# Designing a minibinder for an Enterococcus TetR/AcrR regulator

The target is a TetR/AcrR family transcriptional regulator from Enterococcus.

Target sequence: MVRTKKIYRQHLLQGAFQLIVEQGFEQFHARNIAKKMACSTQPIYREFQTLQEYKQAAGTYILEKVEQAIQLSETTTLSELTENICSYAQQAPKEFQRFFLMDDCCRNEIKQVLRQHFQQLAPAEDFETFWYYTLGKAAVKSFEKIPKVLAK

Starting binder: MSKQEQIIEEIKAAIEALETNGPKVIIYKALLNMYIYFYDQYQNDPKSEKNLEAFKALLKAFAVYDKAREEGVDGKEELIALFKKLLKLAQ

Folding the sequences together gives this model.
Amino acid sequence: MVRTKKIYRQHLLQGAFQLIVEQGFEQFHARNIAKKMACSTQPIYREFQTLQEYKQAAGTYILEKVEQAIQLSETTTLSELTENICSYAQQAPKEFQRFFLMDDCCRNEIKQVLRQHFQQLAPAEDFETFWYYTLGKAAVKSFEKIPKVLAK
Amino acid sequence: MSKQEQIIEEIKAAIEALETNGPKVIIYKALLNMYIYFYDQYQNDPKSEKNLEAFKALLKAFAVYDKAREEGVDGKEELIALFKKLLKLAQ
């Protein structure tokens, strides 16, 4: 039996993830995804029915990946949470910059998830101070991995 | 209000907070928002010497603030000078 390449739902989510990291949600178009995946646009509509449904699924996929990368469910202290976010920023600087800094929707969704977890860890502390301190520290660490733009 | 106008006002508020020992969250928020603003400017026009100088000054401001916080060293005057430089570069 001759096997042909089959584009599954997970492949489309991975392709969307890579496109959004590299180019942002502004470039989330069927043609750009098809180009990225080296396929026609038909698998997109077969798997998701609409581009908007695909975009929403990609957003959910991104949030799940971020929560895993920062080990959110395993964190028990604010210091550990800050360290995990900084580690994510160092290990995947373009992902961190896109999802935590440049994309307003992802940043707001991540912020809400972190606020809920923060309330369980440290309800007497100020979340806004934690949020801006942690993201600022992680932002600097993410830039240390980007090439030589600051070399003298 | 434009992004440029918003960041200018935020930098001014942060300078005032530094000068008056205001809430630290104002300083942290300004640092992050300046990172977002100036990094975006640099990515959109990486040949601009102004954009590069602004982003360099910003990274130095982060380093000064982190060192002061972690080591207990007073960096307030240097941070004010860097924020004033960033304010001019935002204009």

All structures and binding outcomes here are computed predictions, and none has been measured.

## Variant 1

The binder's Tyr35 rests against target Leu101 and Ala139 and hydrogen-bonds to the Ala139 backbone. Its Gln43 grazes target Met102, and its Ser48 makes no lasting contact. How would you characterise the outcome of Tyr35→Phe, Gln43→Lys and Ser48→Phe?

Predicted binding improves greatly, and all three changes carry forward. Phe35 keeps the packing without the hydrogen bond, while Lys43 and Phe48 have no lasting partners. This nonpolar patch may prefer a ring without a hydroxyl, though no change is tested alone.

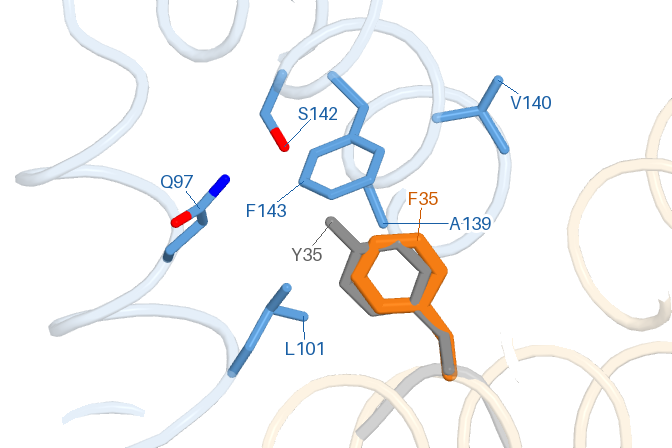
Tyr35→Phe near Leu101 and Ala139, with the old side chain gray, the new one orange and target residues blue. The close-ups each come from a single predicted structure, whose polar contacts are dashed; the description keeps to bonds found in a majority of the models.

## Variant 2

Binder Tyr28 lies against target Thr129, Tyr132 and Tyr133, and binder Ile36 against target Leu101. Does Tyr28→Asn with Ile36→Pro improve binding, or is it a liability?

It is a large predicted liability, and the binder cannot be placed reliably. Asparagine offers little packing surface and proline tends to break helices, so either could be responsible. Variant 1 remains the best design so far.

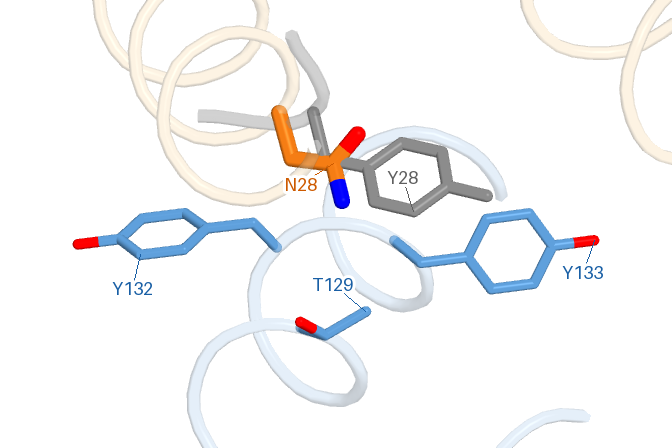
Tyr28→Asn beside target Thr129, Tyr132 and Tyr133.

## Variant 3

Binder Glu9 has no lasting target contact, while Phe35 meets target Leu101 and Ala139. Would Glu9→Ala with Phe35→Gly hurt the binder's grip?

No, the predicted grip improves, making this the best design so far. Gly35 only brushes target Phe143, and the binder shifts. Its Val25 reaches target Tyr132, its Leu32 reaches Gly136, and its Tyr39 hydrogen-bonds to the Glu144 backbone, at the cost of contacts with target Gln97, Met102 and Leu150. Removing the ring may let the helix settle more favorably, though Ala9 could contribute.

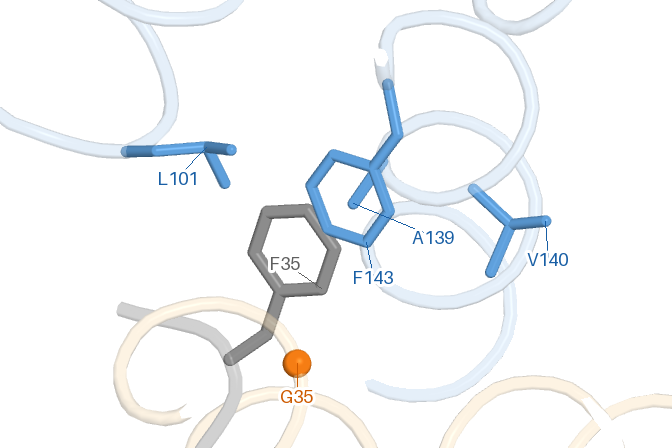
Phe35→Gly beside target Leu101, Ala139 and Phe143.

## Variant 4

Binder Ile36 touches target Leu101, while Tyr39 meets target Phe143 and bonds to the Glu144 backbone. What is the outcome of Ile36→Val with Tyr39→Phe?

Predicted binding is severely impaired, so variant 3 stays. Val36 still touches Leu101, and Phe39 lies against target Gln97 and Phe143 but has no hydroxyl for the backbone bond. That loss is a plausible cause, although the smaller valine may also matter.

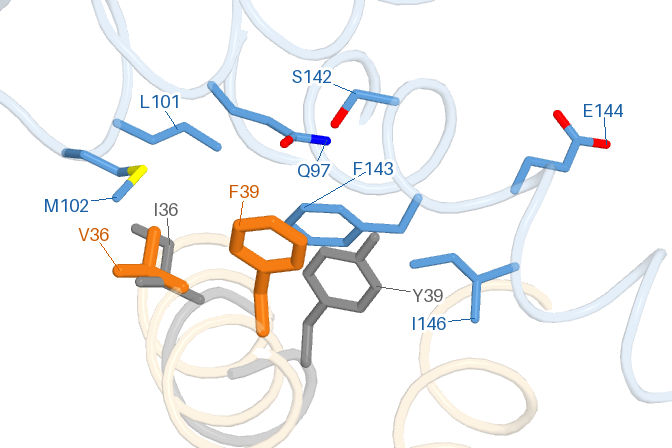
Tyr39→Phe and Ile36→Val near target Leu101, Phe143 and Glu144.

## Variant 5

Binder Gly35 and Leu58 only graze target Phe143, and the binder's loop residue Lys47 has no lasting partner. Do Gly35→Phe, Lys47→Glu and Leu58→Glu improve binding, or are they a liability?

They are a predicted liability and are dropped. Phe35 meets target Ala139 and Phe143, while neither glutamate engages. The binder shifts, separating Leu32 from target Gly136 and breaking Tyr39's bond to target Glu144. The ring may act as a wedge.

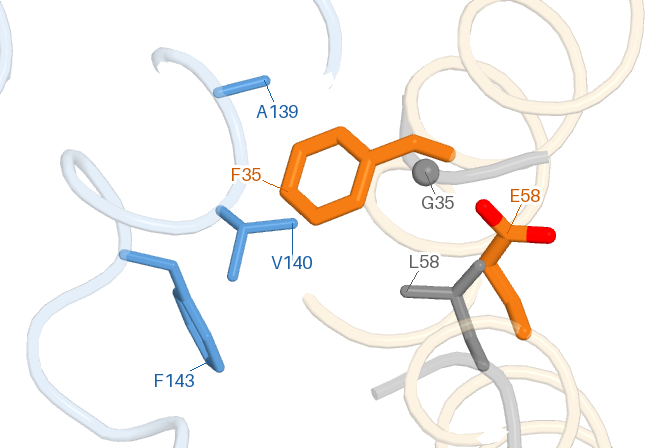
Gly35→Phe and Leu58→Glu near target Ala139, Val140 and Phe143.

## Variant 6

Binder Tyr28 covers target Thr129, Tyr132 and Tyr133, while binder Lys47 is unengaged. Would Tyr28→His with Lys47→Asn hurt the grip?

Yes, predicted binding weakens greatly, and neither change is kept. His28 retains these partners and adds a hydrogen bond to the Thr129 backbone, but binder Tyr39 loses its bond to target Glu144. A smaller, more polar ring may suit the target's tyrosines less well.

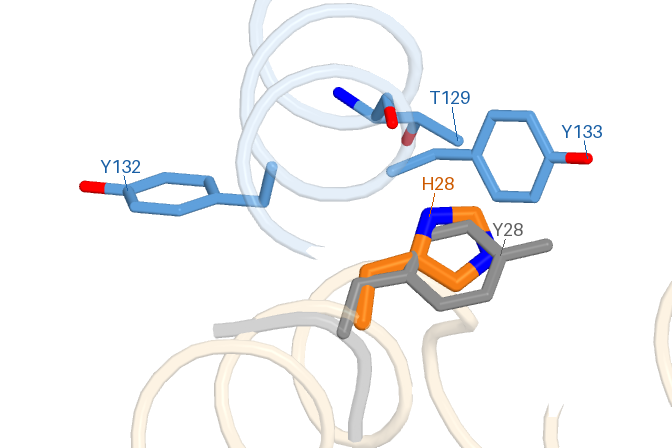
Tyr28→His against target Thr129, Tyr132 and Tyr133.

## Variant 7

Binder Tyr39 holds target Phe143 and Glu144, while binder Arg69 touches and hydrogen-bonds to target Tyr133. How does binding fare with Tyr39→Leu and Arg69→Leu?

Modelled binding is much poorer, and the pair is discarded. The binder moves, with Leu39 meeting target Met102 and Leu69 losing contact. New salt bridges to target Asp104 and Glu26 apparently cannot make up for two anchors whose hydrogen bonds leucine cannot supply.

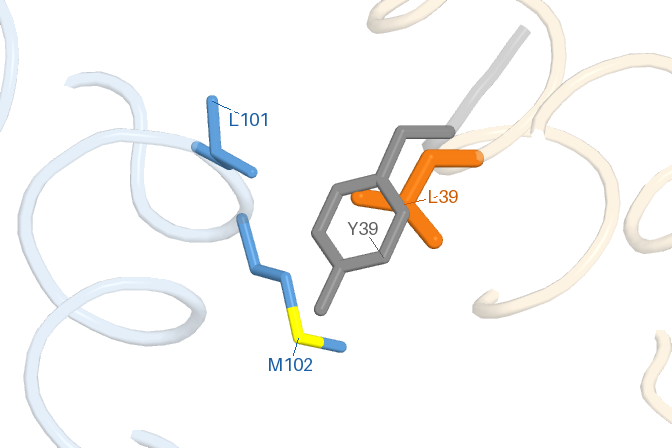
Tyr39→Leu near target Leu101 and Met102, with the old binder overlaid on the new pose.

## Variant 8

Binder Gly35 brushes target Phe143, while binder Lys47 and Glu71 lack lasting contacts. Do Gly35→Phe, Lys47→Glu and Glu71→Ala help, or are they a liability?

They are a large predicted liability and are set aside. Of the new residues, only Phe35 engages, touching target Leu101, Ala139 and Phe143. Binder Tyr39 switches its hydrogen bond from target Glu144 to Gln97, and Leu32 leaves target Gly136. Packing gained at position 35 seems to cost more useful contacts nearby.

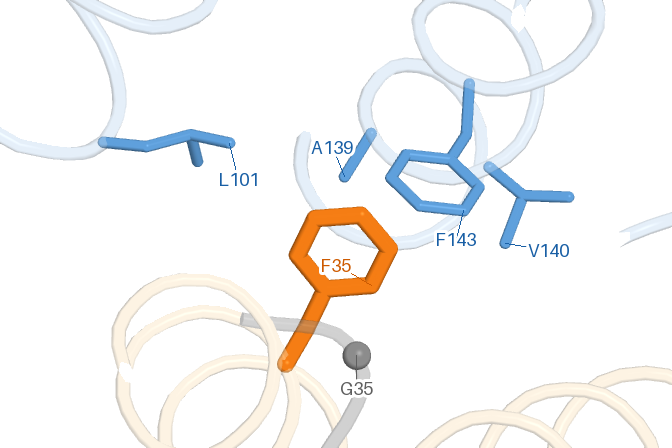
Gly35→Phe among target Leu101, Ala139 and Phe143.

## Variant 9

Binder Glu71 and Leu79 have no lasting target partners, and Gly35 just reaches target Phe143. Would Gly35→Phe, Glu71→Ala and Leu79→Lys loosen the grip?

Yes, binding is expected to weaken, so variant 3 stays. Phe35 contacts target Leu101, Ala139 and Val140, while Ala71 and Lys79 remain unengaged. Leu32 again loses target Gly136, and Tyr39 its bond to target Glu144. These losses recur with different companion changes, which points toward the ring.

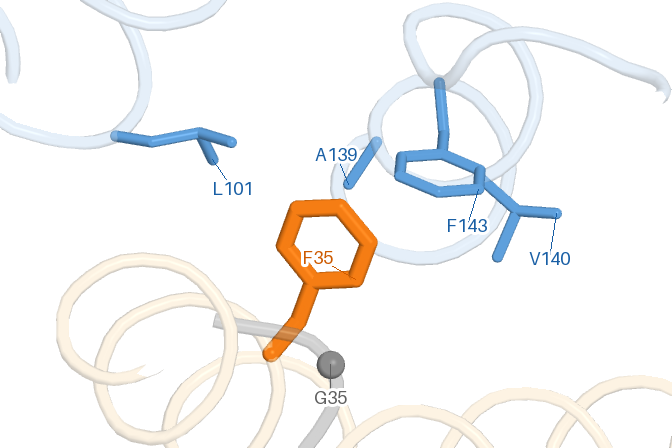
Gly35→Phe among target Leu101, Ala139 and Val140.

## Variant 10

Binder Val25 sits against target Glu128, Thr129 and Tyr132, and binder Lys56 hydrogen-bonds to the backbone of target Leu150 and Ala151. How would you describe the outcome of Val25→Asn with Lys56→Met?

Predicted binding is greatly impaired, no dependable arrangement emerges, and both changes are dropped. Asparagine makes a packing position polar, while methionine lacks lysine's hydrogen-bonding amine, so both ends of the interface may suffer.

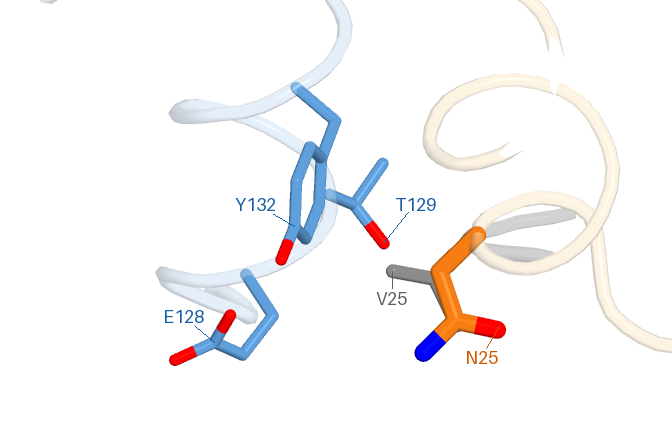
Val25→Asn near target Glu128, Thr129 and Tyr132.

## Variant 11

Binder Lys3 is unengaged, Val25 meets target Glu128, Thr129 and Tyr132, and Lys56 holds target Leu150 and Ala151. Are Lys3→Glu, Val25→Lys and Lys56→Glu an improvement or a liability?

They are a predicted liability and are not kept. Lys25 retains Glu128 and Tyr132, perhaps through its long hydrocarbon stem, but neither new glutamate engages. Binder Tyr39 also trades target Glu144 for Gln97. Glutamate's inability to donate the hydrogen bonds of Lys56 probably contributes.

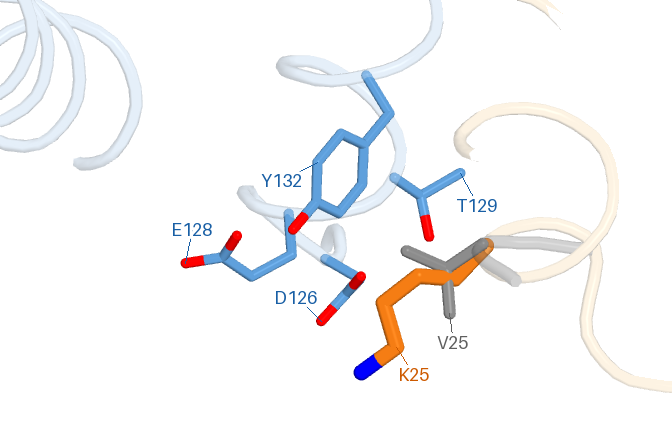
Val25→Lys near target Asp126, Glu128, Thr129 and Tyr132.

## Variant 12

Binder Tyr28 contacts target Thr129, Tyr132 and Tyr133, Tyr39 holds target Phe143 and Glu144, and Leu52 meets target Ile146 and Leu150. Would Tyr28→Ile, Tyr39→Gln and Leu52→Trp hurt the grip?

Yes, predicted binding falls sharply, leaving no trustworthy placement, and the changes are discarded. Losing two aromatic rings probably removes important packing, and bulky tryptophan may crowd its site.

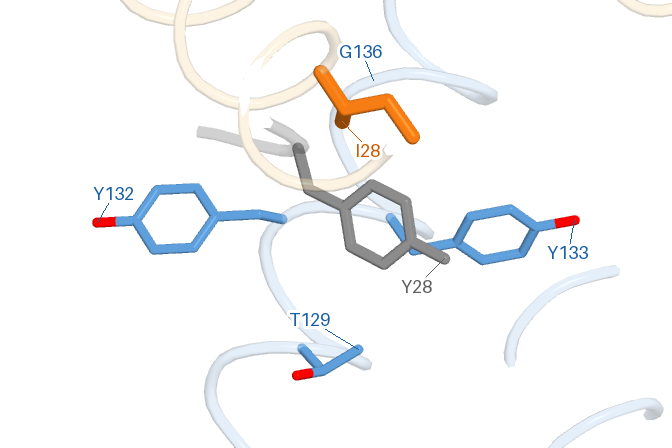
Tyr28→Ile beside target Thr129, Tyr132, Tyr133 and Gly136.

## Variant 13

Binder Lys29 leans on target Tyr132, Leu32 on target Tyr132, Leu135 and Gly136, and Tyr39 holds target Phe143 and Glu144. What follows from Lys29→Met, Leu32→Phe and Tyr39→Asp?

Computed binding is far poorer, with an uncertain pose, and none of the changes survives. Phenylalanine may be too large beside Gly136, while aspartate puts a short, charged group where a ring met Phe143.

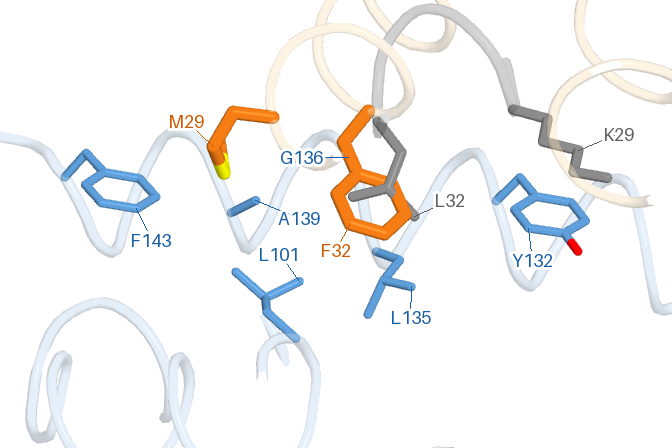
Leu32→Phe and Lys29→Met near target Tyr132, Leu135 and Gly136.

## Variant 14

Binder Ile36 touches target Leu101, Leu52 meets target Ile146 and Leu150, and Leu59 skims target Val140, Phe143 and Ile146. Do Ile36→Glu, Leu52→Val and Leu59→Gln improve binding, or are they a liability?

They are a major predicted liability and are dropped. In a shifted pose, Gln59 touches Val140 and hydrogen-bonds to target Glu144, while binder Tyr39 loses its own bond there. Glu36 only grazes Leu101 and Phe143, and Val52 loses contact. The lost nonpolar packing likely outweighs the new bond.

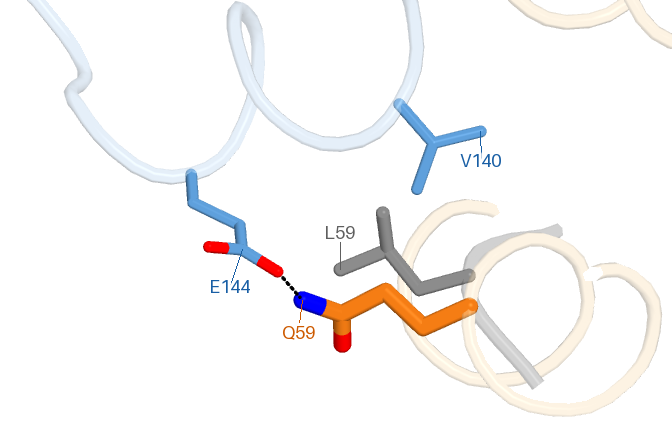
Leu59→Gln near target Val140 and Glu144, with the old binder overlaid on the new pose.

## Variant 15

Binder Leu32 nestles against target Tyr132, Leu135 and Gly136, Lys43 forms a salt bridge with target Glu144, and Lys56 bonds to target Leu150 and Ala151. Would Leu32→His, Lys43→Met and Lys56→Thr weaken the grip?

Yes, the modelled grip is far weaker, with no reliable pose, and the set is rejected. Likely causes include a polar ring in a nonpolar site and the loss of both lysine amines.

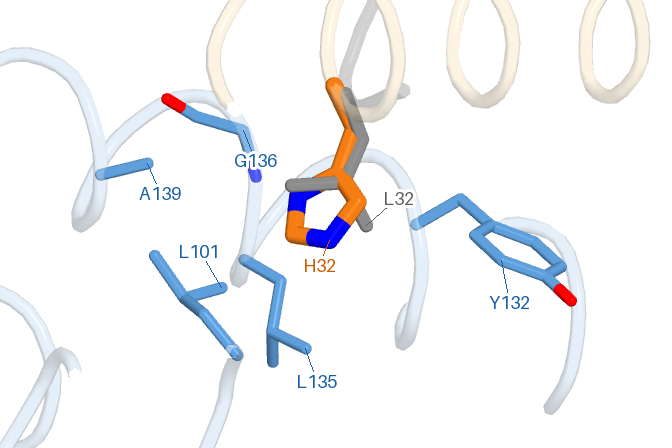
Leu32→His near target Tyr132, Leu135 and Gly136, with the variant overlaid on the earlier design's pose.

## Variant 16

Binder Val25, Tyr28 and Lys29 all touch target Tyr132, and the first two also cover target Glu128, Thr129 and Tyr133 between them. How would you characterise Val25→Ile, Tyr28→Phe and Lys29→Asp?

Predicted binding is severely impaired, the binder's position is uncertain, and the changes are dropped. Aspartate is the most drastic, reversing a charge and shortening a side chain that lay along Tyr132. The added bulk at 25 or the missing hydroxyl at 28 could also matter.

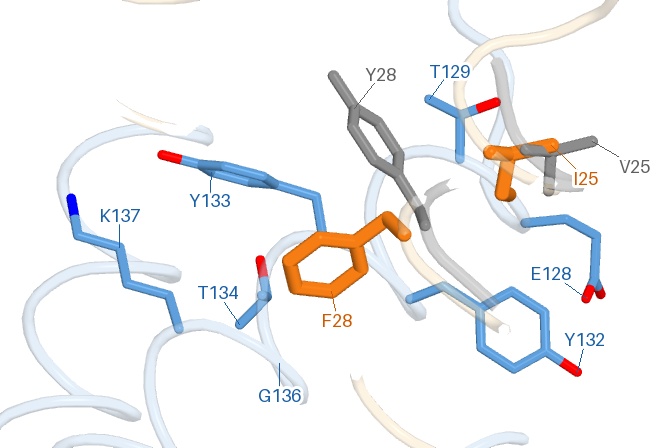
Tyr28→Phe and Val25→Ile near target Glu128, Thr129, Tyr132 and Tyr133, with the variant overlaid on the earlier design's pose.

## What the target wants from a binder

Variant 3 is the best design overall, with a confidently modelled interface and far better predicted binding than the start. It carries Glu9→Ala, Tyr35→Gly, Gln43→Lys and Ser48→Phe.

Final binder: MSKQEQIIAEIKAAIEALETNGPKVIIYKALLNMGIYFYDQYKNDPKFEKNLEAFKALLKAFAVYDKAREEGVDGKEELIALFKKLLKLAQ

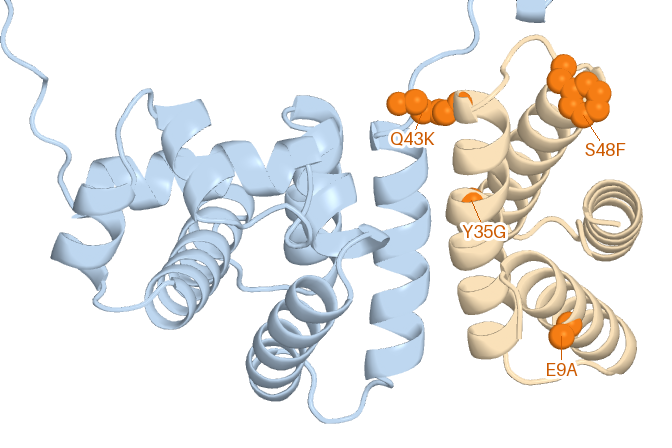
The final complex, with the target pale blue, the binder pale orange and side chains that differ from the start as orange spheres.

The predictions favor close packing along the binder's second helix. Compact Val25, aromatic Tyr28 and long Lys29 surround target Tyr132, while aliphatic Leu32 fits against target Leu135 and Gly136, and Ile36 against target Leu101. Glycine at 35 appears to leave room for Tyr39 to lie on target Phe143 and bond to the Glu144 backbone, while positively charged Lys43 pairs with that glutamate.

On the third helix, they favor nonpolar Leu52, Phe55 and Phe62 against the target surface running from Gly136 to Leu150. Long hydrogen-bond donors complete the interface, with Lys56 reaching the backbone of target Leu150 and Ala151, and Arg69 reaching target Tyr133.

The predictions argue against restoring phenylalanine at binder position 35, replacing Tyr28 or Tyr39, making packing positions polar, or removing those donors. Because every variant combines changes, these preferences for individual positions remain inferences.